The binder covers a largely acidic surface of a transcriptional regulator from Gallaecimonas, where helices, loops and the final strand bring aspartates and glutamates close to small hydrophobic patches. It is a nanobody of 113 residues, with binding loops CDR1, CDR2 and CDR3, numbered sequentially along the chain.

Target sequence: MNQSLQFLDAAVFDEASGSIRLDATFNGWRIPCYFHASWFDESQLLAAQADDLINREQLRMEDVIEEALAAEALDVQGELHFD

Starting binder: DVQLVESGGGLVQPGGSLRLSCAASESISGISILAWYRQGPGEQRELVAVITSGDRTNYADSVKGRFTISRDNAKNMVYLLMSNLRPEDTAVYYCNRFGHRPWGQGTQVTVSS

Folding the sequences together gives this model.
């Protein structure tokens, strides 16, 4: 599809959800995307782990966001959650 | 943690129906996106159907109108109901959490005259 997907902000640990958040900008819309502990095969994510996980996984995270957008898999809140 | 095991494949005639099952080892009520994929002989794995929390669904164009994905959170099951099957639907079918890497064994669906 000829649609614009950009990752304008860095992935970060999101304290409120306990997940790694990587927002996508898709056709000008910001889409919050959350990667929960189980997606990384962890029972829990700690803030101290976040930079290492992001460094190892960010390309895969971006790929899966692109795939989910192509599959129109946004939830009712307009977000993506990966478990 | 969560293991997803596919079953229900088999040999079927064109125009026939099958229901594939995907049994989860733990609760799926907290899993936001579940999916069926397939891989035909000599082909790349392709997304067939997704179901989100809130039961929103989407399908590959090649299966729209013929396949239905569903989930039963109480039974920890995901289903793919396949109708009006065609020879090009022949593939190993996989159920997984969307974007999760380890794939199970899958279940073979063969549609032949």

All structures and binding effects here are model predictions, and experiments might show otherwise. Mutations are always in the binder, and each design is compared with the parent sequence, the best so far.

## Design 1

Q: What does p.Thr52Ser + p.Asn58Leu do in CDR2? Thr52 rests against target Ala73, while Asn58 touches target Ala71 and hydrogen-bonds to its backbone.

A: The modelled interaction gets much weaker, with no reliable binding arrangement. Serine lacks threonine's methyl group and leucine's side chain cannot hydrogen-bond, so either could be responsible.

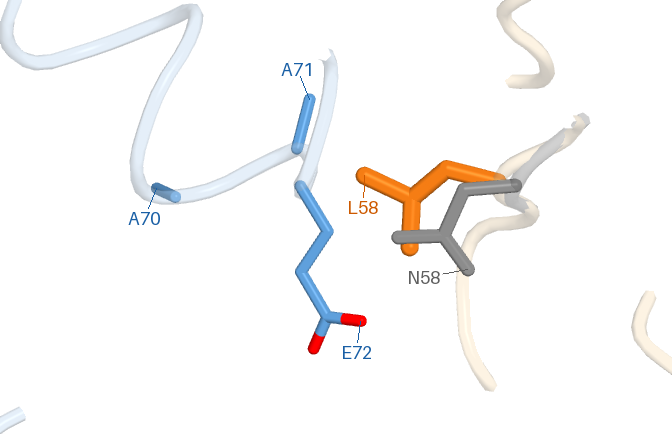
Close-up of p.Asn58Leu overlaid on the parent's pose, with the old side chain gray, the new one orange, and target Ala70, Ala71 and Glu72 blue. Here and below, any dashes link polar atoms that lie close in one sampled model; the text goes by what most predictions agree on, which may be fewer bonds.

## Design 2

Q: How does p.Ser32Phe + p.Asn58Met fare? Ser32 in CDR1 lies against target His81 and hydrogen-bonds to Asp83, while Asn58 holds target Ala71.

A: This is a far poorer predicted binder, and its placement is uncertain. Both mutations remove polar side chains that form hydrogen bonds, but this design cannot separate their effects.

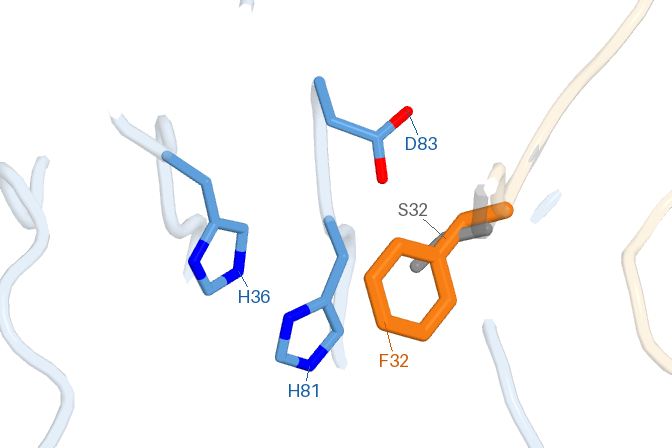
Close-up of p.Ser32Phe with target His36, His81 and Asp83.

## Design 3

Q: Arg97 in CDR3 forms a salt bridge with target Asp41 and touches Asp83. What follows from p.Arg97Tyr?

A: The mutation is predicted to be very harmful, leaving no dependable pose. A rigid, neutral ring probably suits these acidic neighbours less than a flexible, positive side chain.

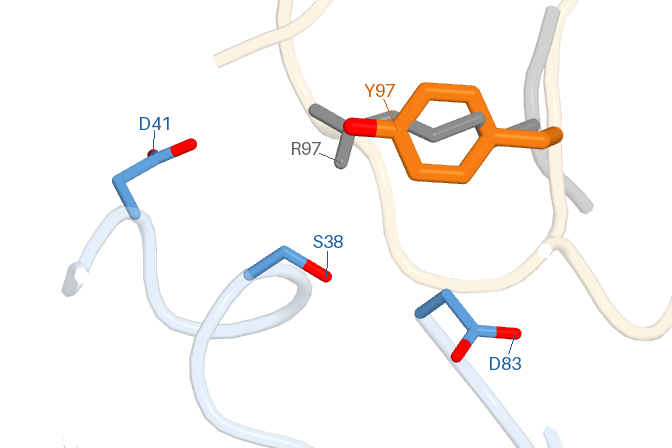
p.Arg97Tyr overlaid on the parent's pose, with target Ser38, Asp41 and Asp83.

## Design 4

Q: Phe98 in CDR3 nestles among target Val64, Glu67, Ala68 and Phe82. What is the effect of p.Phe98Trp?

A: It is predicted to be severely damaging, and the binder finds no convincing position. This mostly hydrophobic pocket may be too small for tryptophan's double ring.

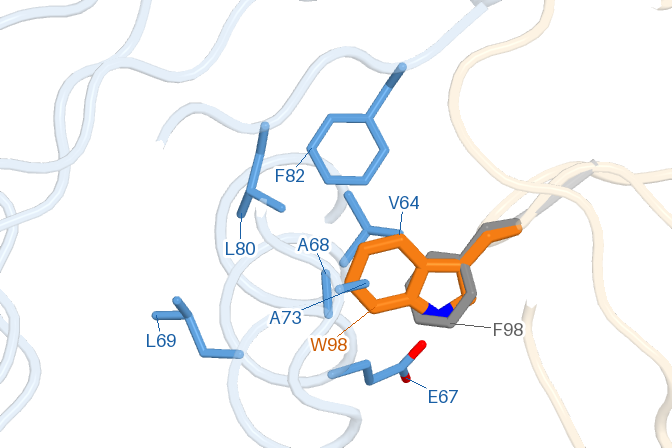
p.Phe98Trp overlaid on the parent's pose, with target residues including Val64, Glu67, Ala68 and Phe82.

## Design 5

Q: Gly30 in CDR1 only grazes target Asp83. What does p.Gly30Ser change?

A: It is predicted to be harmless but brings no gain, so the parent sequence stays. Serine is just as peripheral. Elsewhere, small gains at target Trp39 and Glu67 accompany a lost hydrogen bond to Asp75.

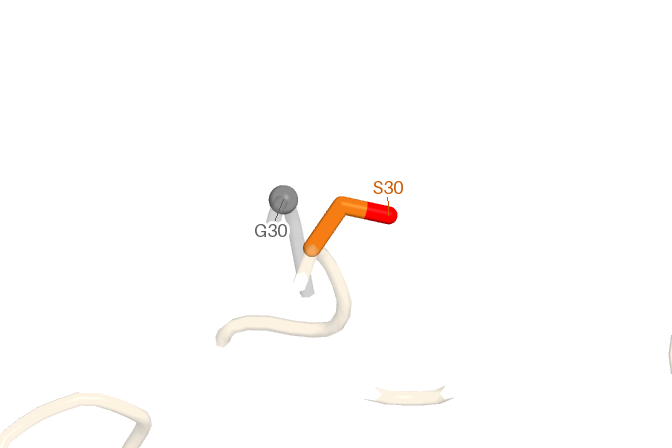
Close-up of p.Gly30Ser, with no target residue near enough to draw.

## Design 6

Q: What does p.Ser32Phe do alone, where serine contacts target His81 and Asp83?

A: The modelled interaction gets far weaker, with no trustworthy pose. This mutation could therefore account for design 2 by itself. A bulky, nonpolar ring seems ill suited to the carboxylate of Asp83.

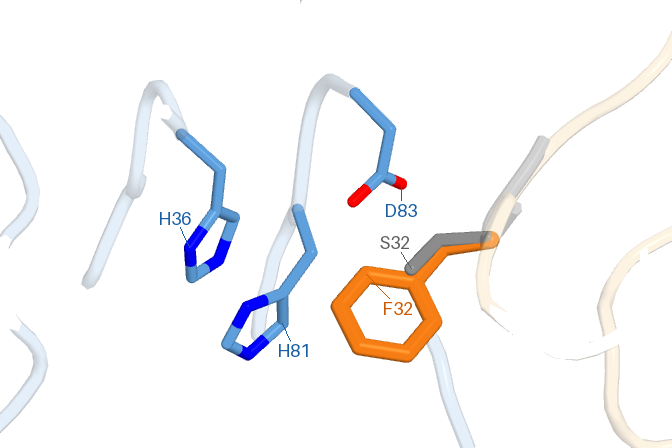
p.Ser32Phe overlaid on the parent's pose, with target His36, His81 and Asp83.

## Design 7

Q: And what about p.Ser32Arg, replacing the same serine beside target His81 and Asp83?

A: This is a better predicted binder and becomes the parent sequence. Arg32 keeps the His81 contact and the backbone hydrogen bond to Asp83, adds a salt bridge with Asp83, and hydrogen-bonds to target His36. A large side chain apparently fits here if it is flexible and complements the acid.

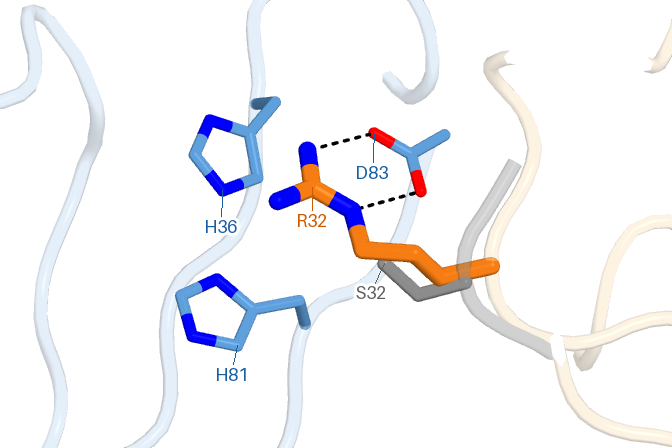
Close-up of p.Ser32Arg with target His36, His81 and Asp83.

## Design 8

Q: How does p.Gly30Tyr + p.Arg97His compare? Gly30 skims target Asp83, while Arg97 now contacts target Ser38, Trp39, Asp41 and Asp83.

A: The pair is predicted to be harmful. Tyr30 lies against Ser38 and Asp83, but His97 makes only a hydrogen bond to the Asp83 backbone, and binder Arg32 loses its bond to His36. Shorter, mostly neutral histidine is a plausible cause, though tyrosine may contribute.

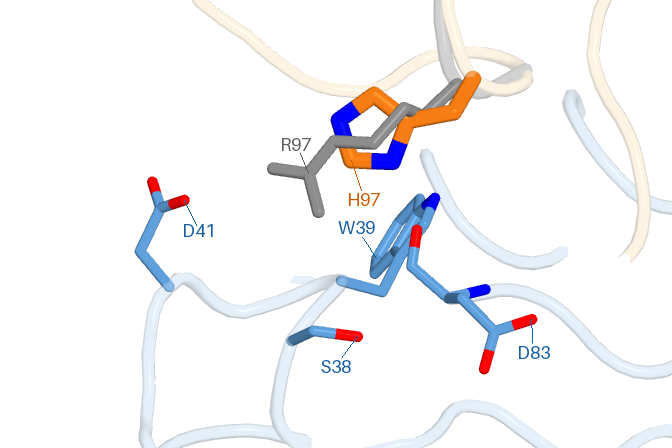
Close-up of p.Arg97His with target Ser38, Trp39, Asp41 and Asp83.

## Design 9

Q: What comes of p.Gly30Lys + p.Phe98Ile? Gly30 is at the fringe near target Asp83. Phe98 fills the pocket of target Val64, Glu67, Ala68 and Phe82, and its backbone bonds to Trp39.

A: The modelled interaction gets stronger, and both mutations join the parent sequence. Ile98 retains Glu67, Ala68 and Phe82, while Lys30 hardly reaches Asp83. Binder Ile33 and Val50 gain contacts with target Ala73 and Ala71, although Ile33 leaves Phe82 and Arg32 leaves His36. Added positive charge or an easier pocket fit could explain the gain, but neither mutation is tested alone.

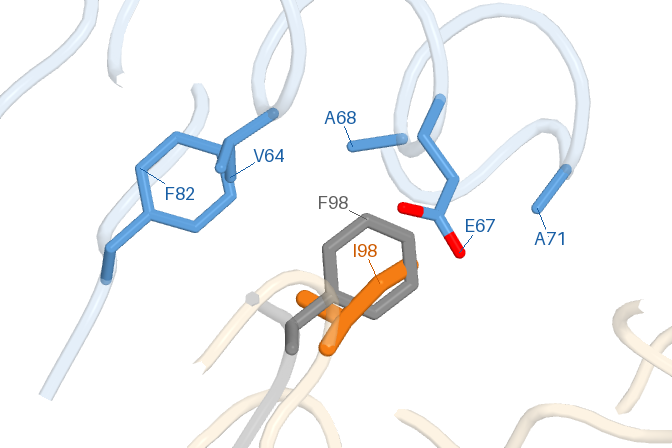
Close-up of p.Phe98Ile with target Val64, Glu67, Ala68, Ala71 and Phe82.

## Design 10

Q: Thr52 sits on target Ala73. What does p.Thr52Val do?

A: It is predicted to be advantageous and is carried forward. Val52 touches both Ala73 and Asp75, while binder Arg32 regains His36 and Ile33 regains Phe82. Valine keeps threonine's branched shape but swaps its hydroxyl for a methyl, which probably suits the nonpolar alanine.

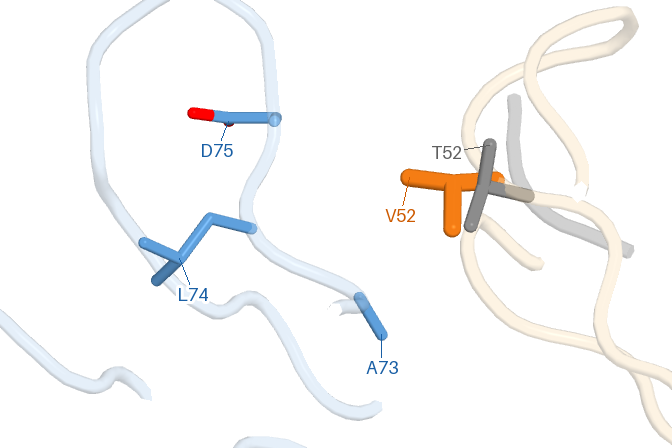
Close-up of p.Thr52Val with target Ala73, Leu74 and Asp75.

## Design 11

Q: Ile33 in CDR1 presses on target Ala73 and Phe82. How does p.Ile33Val fare?

A: It gives a much poorer predicted binder. Val33 only brushes Ala73 and His81, and other contacts disappear, including the salt bridge from binder Arg97 to target Asp41. Isoleucine's extra carbon seems necessary to reach the hydrophobic patch and steady the binder.

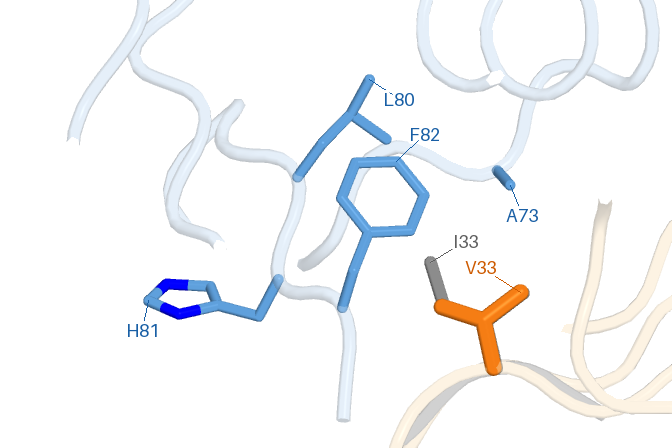
Close-up of p.Ile33Val with target Ala73, Leu80, His81 and Phe82.

## Design 12

Q: Asn58 hydrogen-bonds to the backbone of target Ala71. What happens with p.Asn58Arg?

A: The mutation is predicted to be tolerated, without benefit, and is not kept. Arg58 forms a salt bridge and a hydrogen bond with target Glu72, but the Ala71 bond goes, as does binder Arg56's bond to Glu72. The gains and losses may cancel.

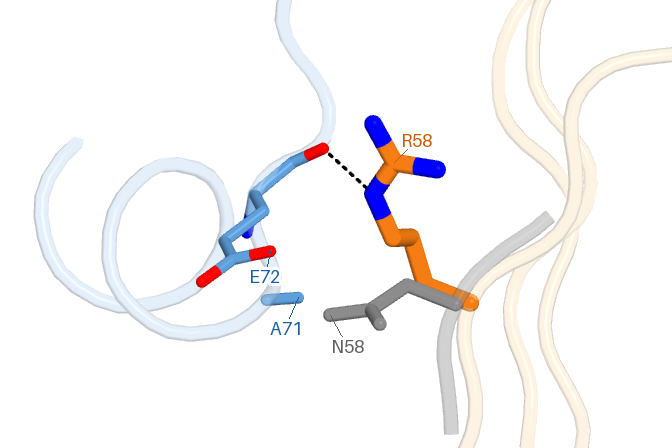
Close-up of p.Asn58Arg with target Ala71 and Glu72.

## Design 13

Q: What is the result of p.Ile98Phe + p.Gly99Leu? Ile98 contacts target Glu67, Ala68 and Phe82, and the Gly99 backbone hydrogen-bonds to target Arg60.

A: The pair is predicted to be highly damaging, with no well-defined pose. Phenylalanine occupied this pocket in earlier parents, so leucine is the likelier cause, though this design cannot establish that.

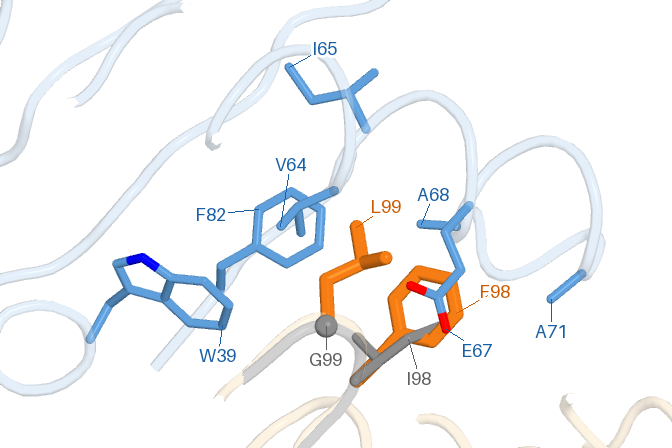
p.Ile98Phe + p.Gly99Leu overlaid on the parent's pose, with target residues including Trp39, Val64, Glu67 and Phe82.

## Design 14

Q: Lys30 has only a glancing contact with target Asp83, and Asn58 bonds to target Ala71. What does p.Lys30Arg + p.Asn58Asp do?

A: The modelled interaction gets much weaker, and the binder cannot be placed with confidence. Aspartate may be repelled by target Glu72, and it cannot donate a hydrogen bond as asparagine does. Arg30 preserves the charge, but its effect is not isolated.

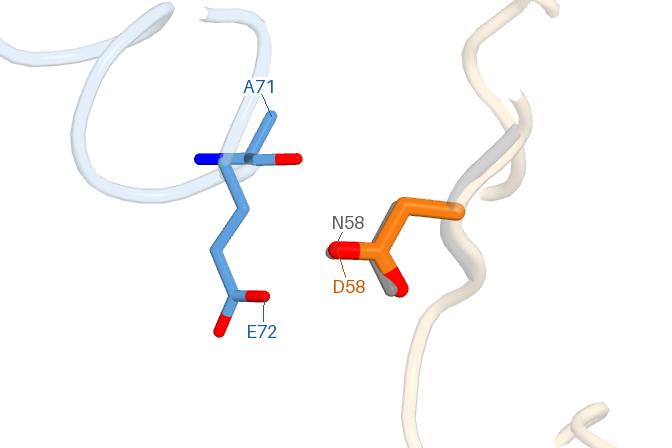
p.Asn58Asp overlaid on the parent's pose, with target Ala71 and Glu72.

## Design 15

Q: Arg97 pairs with target Asp41 and hydrogen-bonds to the backbones of Ser38 and Asp83. How does p.Arg97Lys compare?

A: Predicted binding is about unchanged, and the parent keeps arginine. Lys97 preserves both hydrogen bonds and lies against Asp83, without the Asp41 salt bridge. Length and positive charge may matter more than that particular pairing.

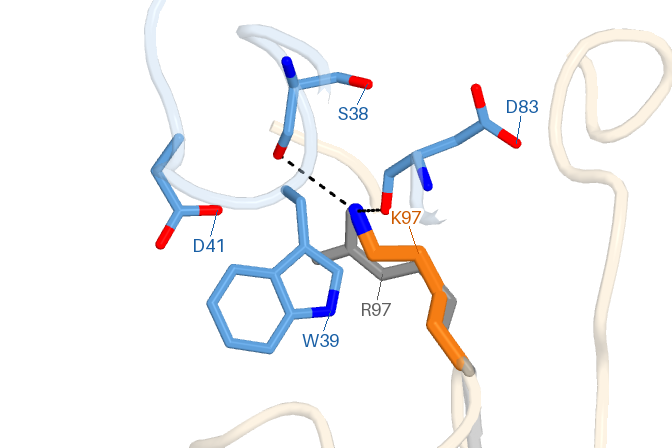
Close-up of p.Arg97Lys with target Ser38, Trp39, Asp41 and Asp83.

## Design 16

Q: What does p.Gly99Leu do by itself, where the glycine backbone bonds to target Arg60?

A: It is predicted to be very harmful, yielding no credible pose, and is enough to explain design 13. A branched, nonpolar side chain may fit badly beside target Asp63 and Glu67.

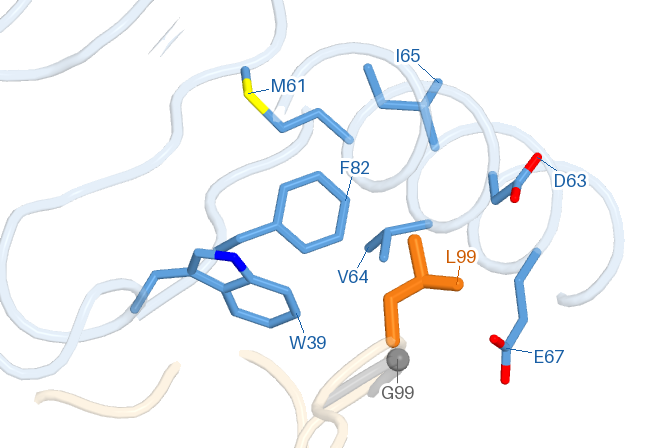
p.Gly99Leu overlaid on the parent's pose, with target residues including Trp39, Asp63, Val64 and Glu67.

## Design 17

Q: How does p.Arg97Asn + p.Gly99Asn fare? Arg97 reaches target Ser38, Asp41 and Asp83, while Gly99 bonds to target Arg60.

A: This is a far poorer predicted binder. Asn99 preserves the Arg60 bond, but Asn97 holds only the Asp83 backbone. The loss of reach and charge at 97 is a likely cause, though Asn99 may share responsibility.

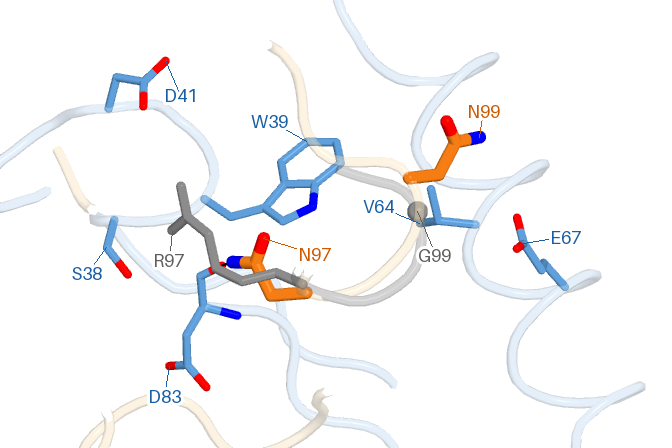
Close-up of p.Arg97Asn + p.Gly99Asn with target Ser38, Trp39, Asp41, Val64, Glu67 and Asp83.

## Design 18

Q: What follows from p.Gly99Lys, again replacing the glycine that bonds to target Arg60?

A: The mutation is predicted to be helpful and enters the parent sequence. Lys99 gives up the Arg60 bond, runs along target Asp63 and Glu67, and forms a salt bridge with Asp63. Binder Ile98 trades its Ala68 contact for Val64. Unlike leucine, lysine is unbranched and positive, which probably suits this acidic helix face.

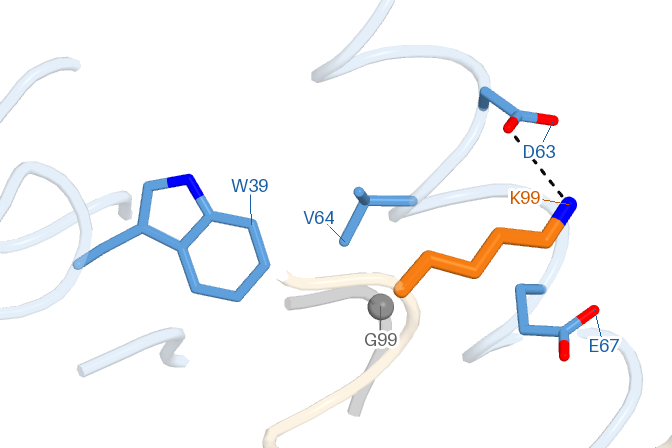
Close-up of p.Gly99Lys with target Trp39, Asp63, Val64 and Glu67.

## Design 19

Q: Arg97 still links target Ser38, Asp41 and Asp83. What does p.Arg97Ser do?

A: The modelled interaction gets far weaker. Ser97 has no consistent target contact, the binder shifts, and its Asp1 and Ile31 leave target Asp41 and Asp83. A short, neutral side chain apparently cannot anchor this region.

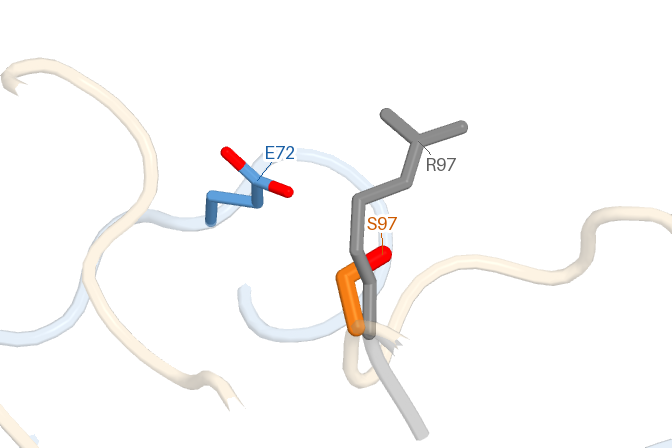
p.Arg97Ser with target Glu72, the parent binder overlaid on the new pose.

## The resulting binder

The best overall is design 18, carrying p.Gly30Lys + p.Ser32Arg + p.Thr52Val + p.Phe98Ile + p.Gly99Lys. It is a far better predicted binder than the start, with a confidently modelled interface.

Final sequence: DVQLVESGGGLVQPGGSLRLSCAASESISKIRILAWYRQGPGEQRELVAVIVSGDRTNYADSVKGRFTISRDNAKNMVYLLMSNLRPEDTAVYYCNRIKHRPWGQGTQVTVSS

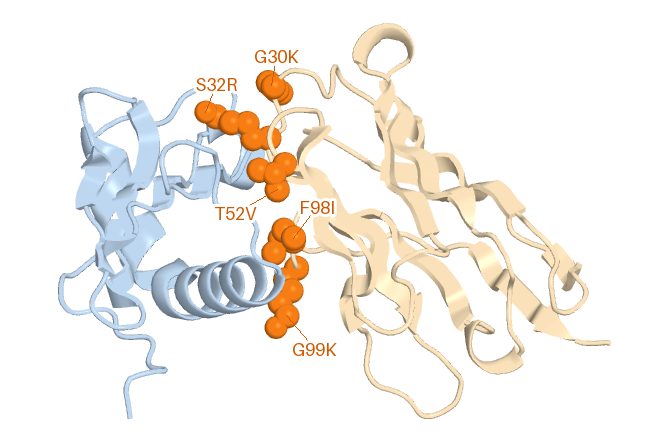
The whole final complex, with the target pale blue, the binder pale orange, and side chains that differ from the start as orange spheres.

## What this target wants

The predictions favor long, positive side chains facing the target's acids: arginine at binder position 32 for Asp83, arginine or lysine at 97 between Asp41 and Asp83, and lysine at 99 for Asp63. Extra charge does not always pay, as Arg58 shows.

They also favor closely fitting hydrophobic residues: isoleucine at 33 against target Ala73 and Phe82, valine at 52 against Ala73, and isoleucine at 98 against Val64 and Phe82, although its benefit is inseparable from that of the peripheral Lys30. Position 58 appears to suit a hydrogen-bond donor facing the backbone of target Ala71 or Glu72.

The predictions argue against phenylalanine at 32, valine at 33, tryptophan at 98, leucine at 99, and short or aromatic residues at 97. Nonpolar or acidic residues at 58 also look risky, though they appear only alongside other mutations.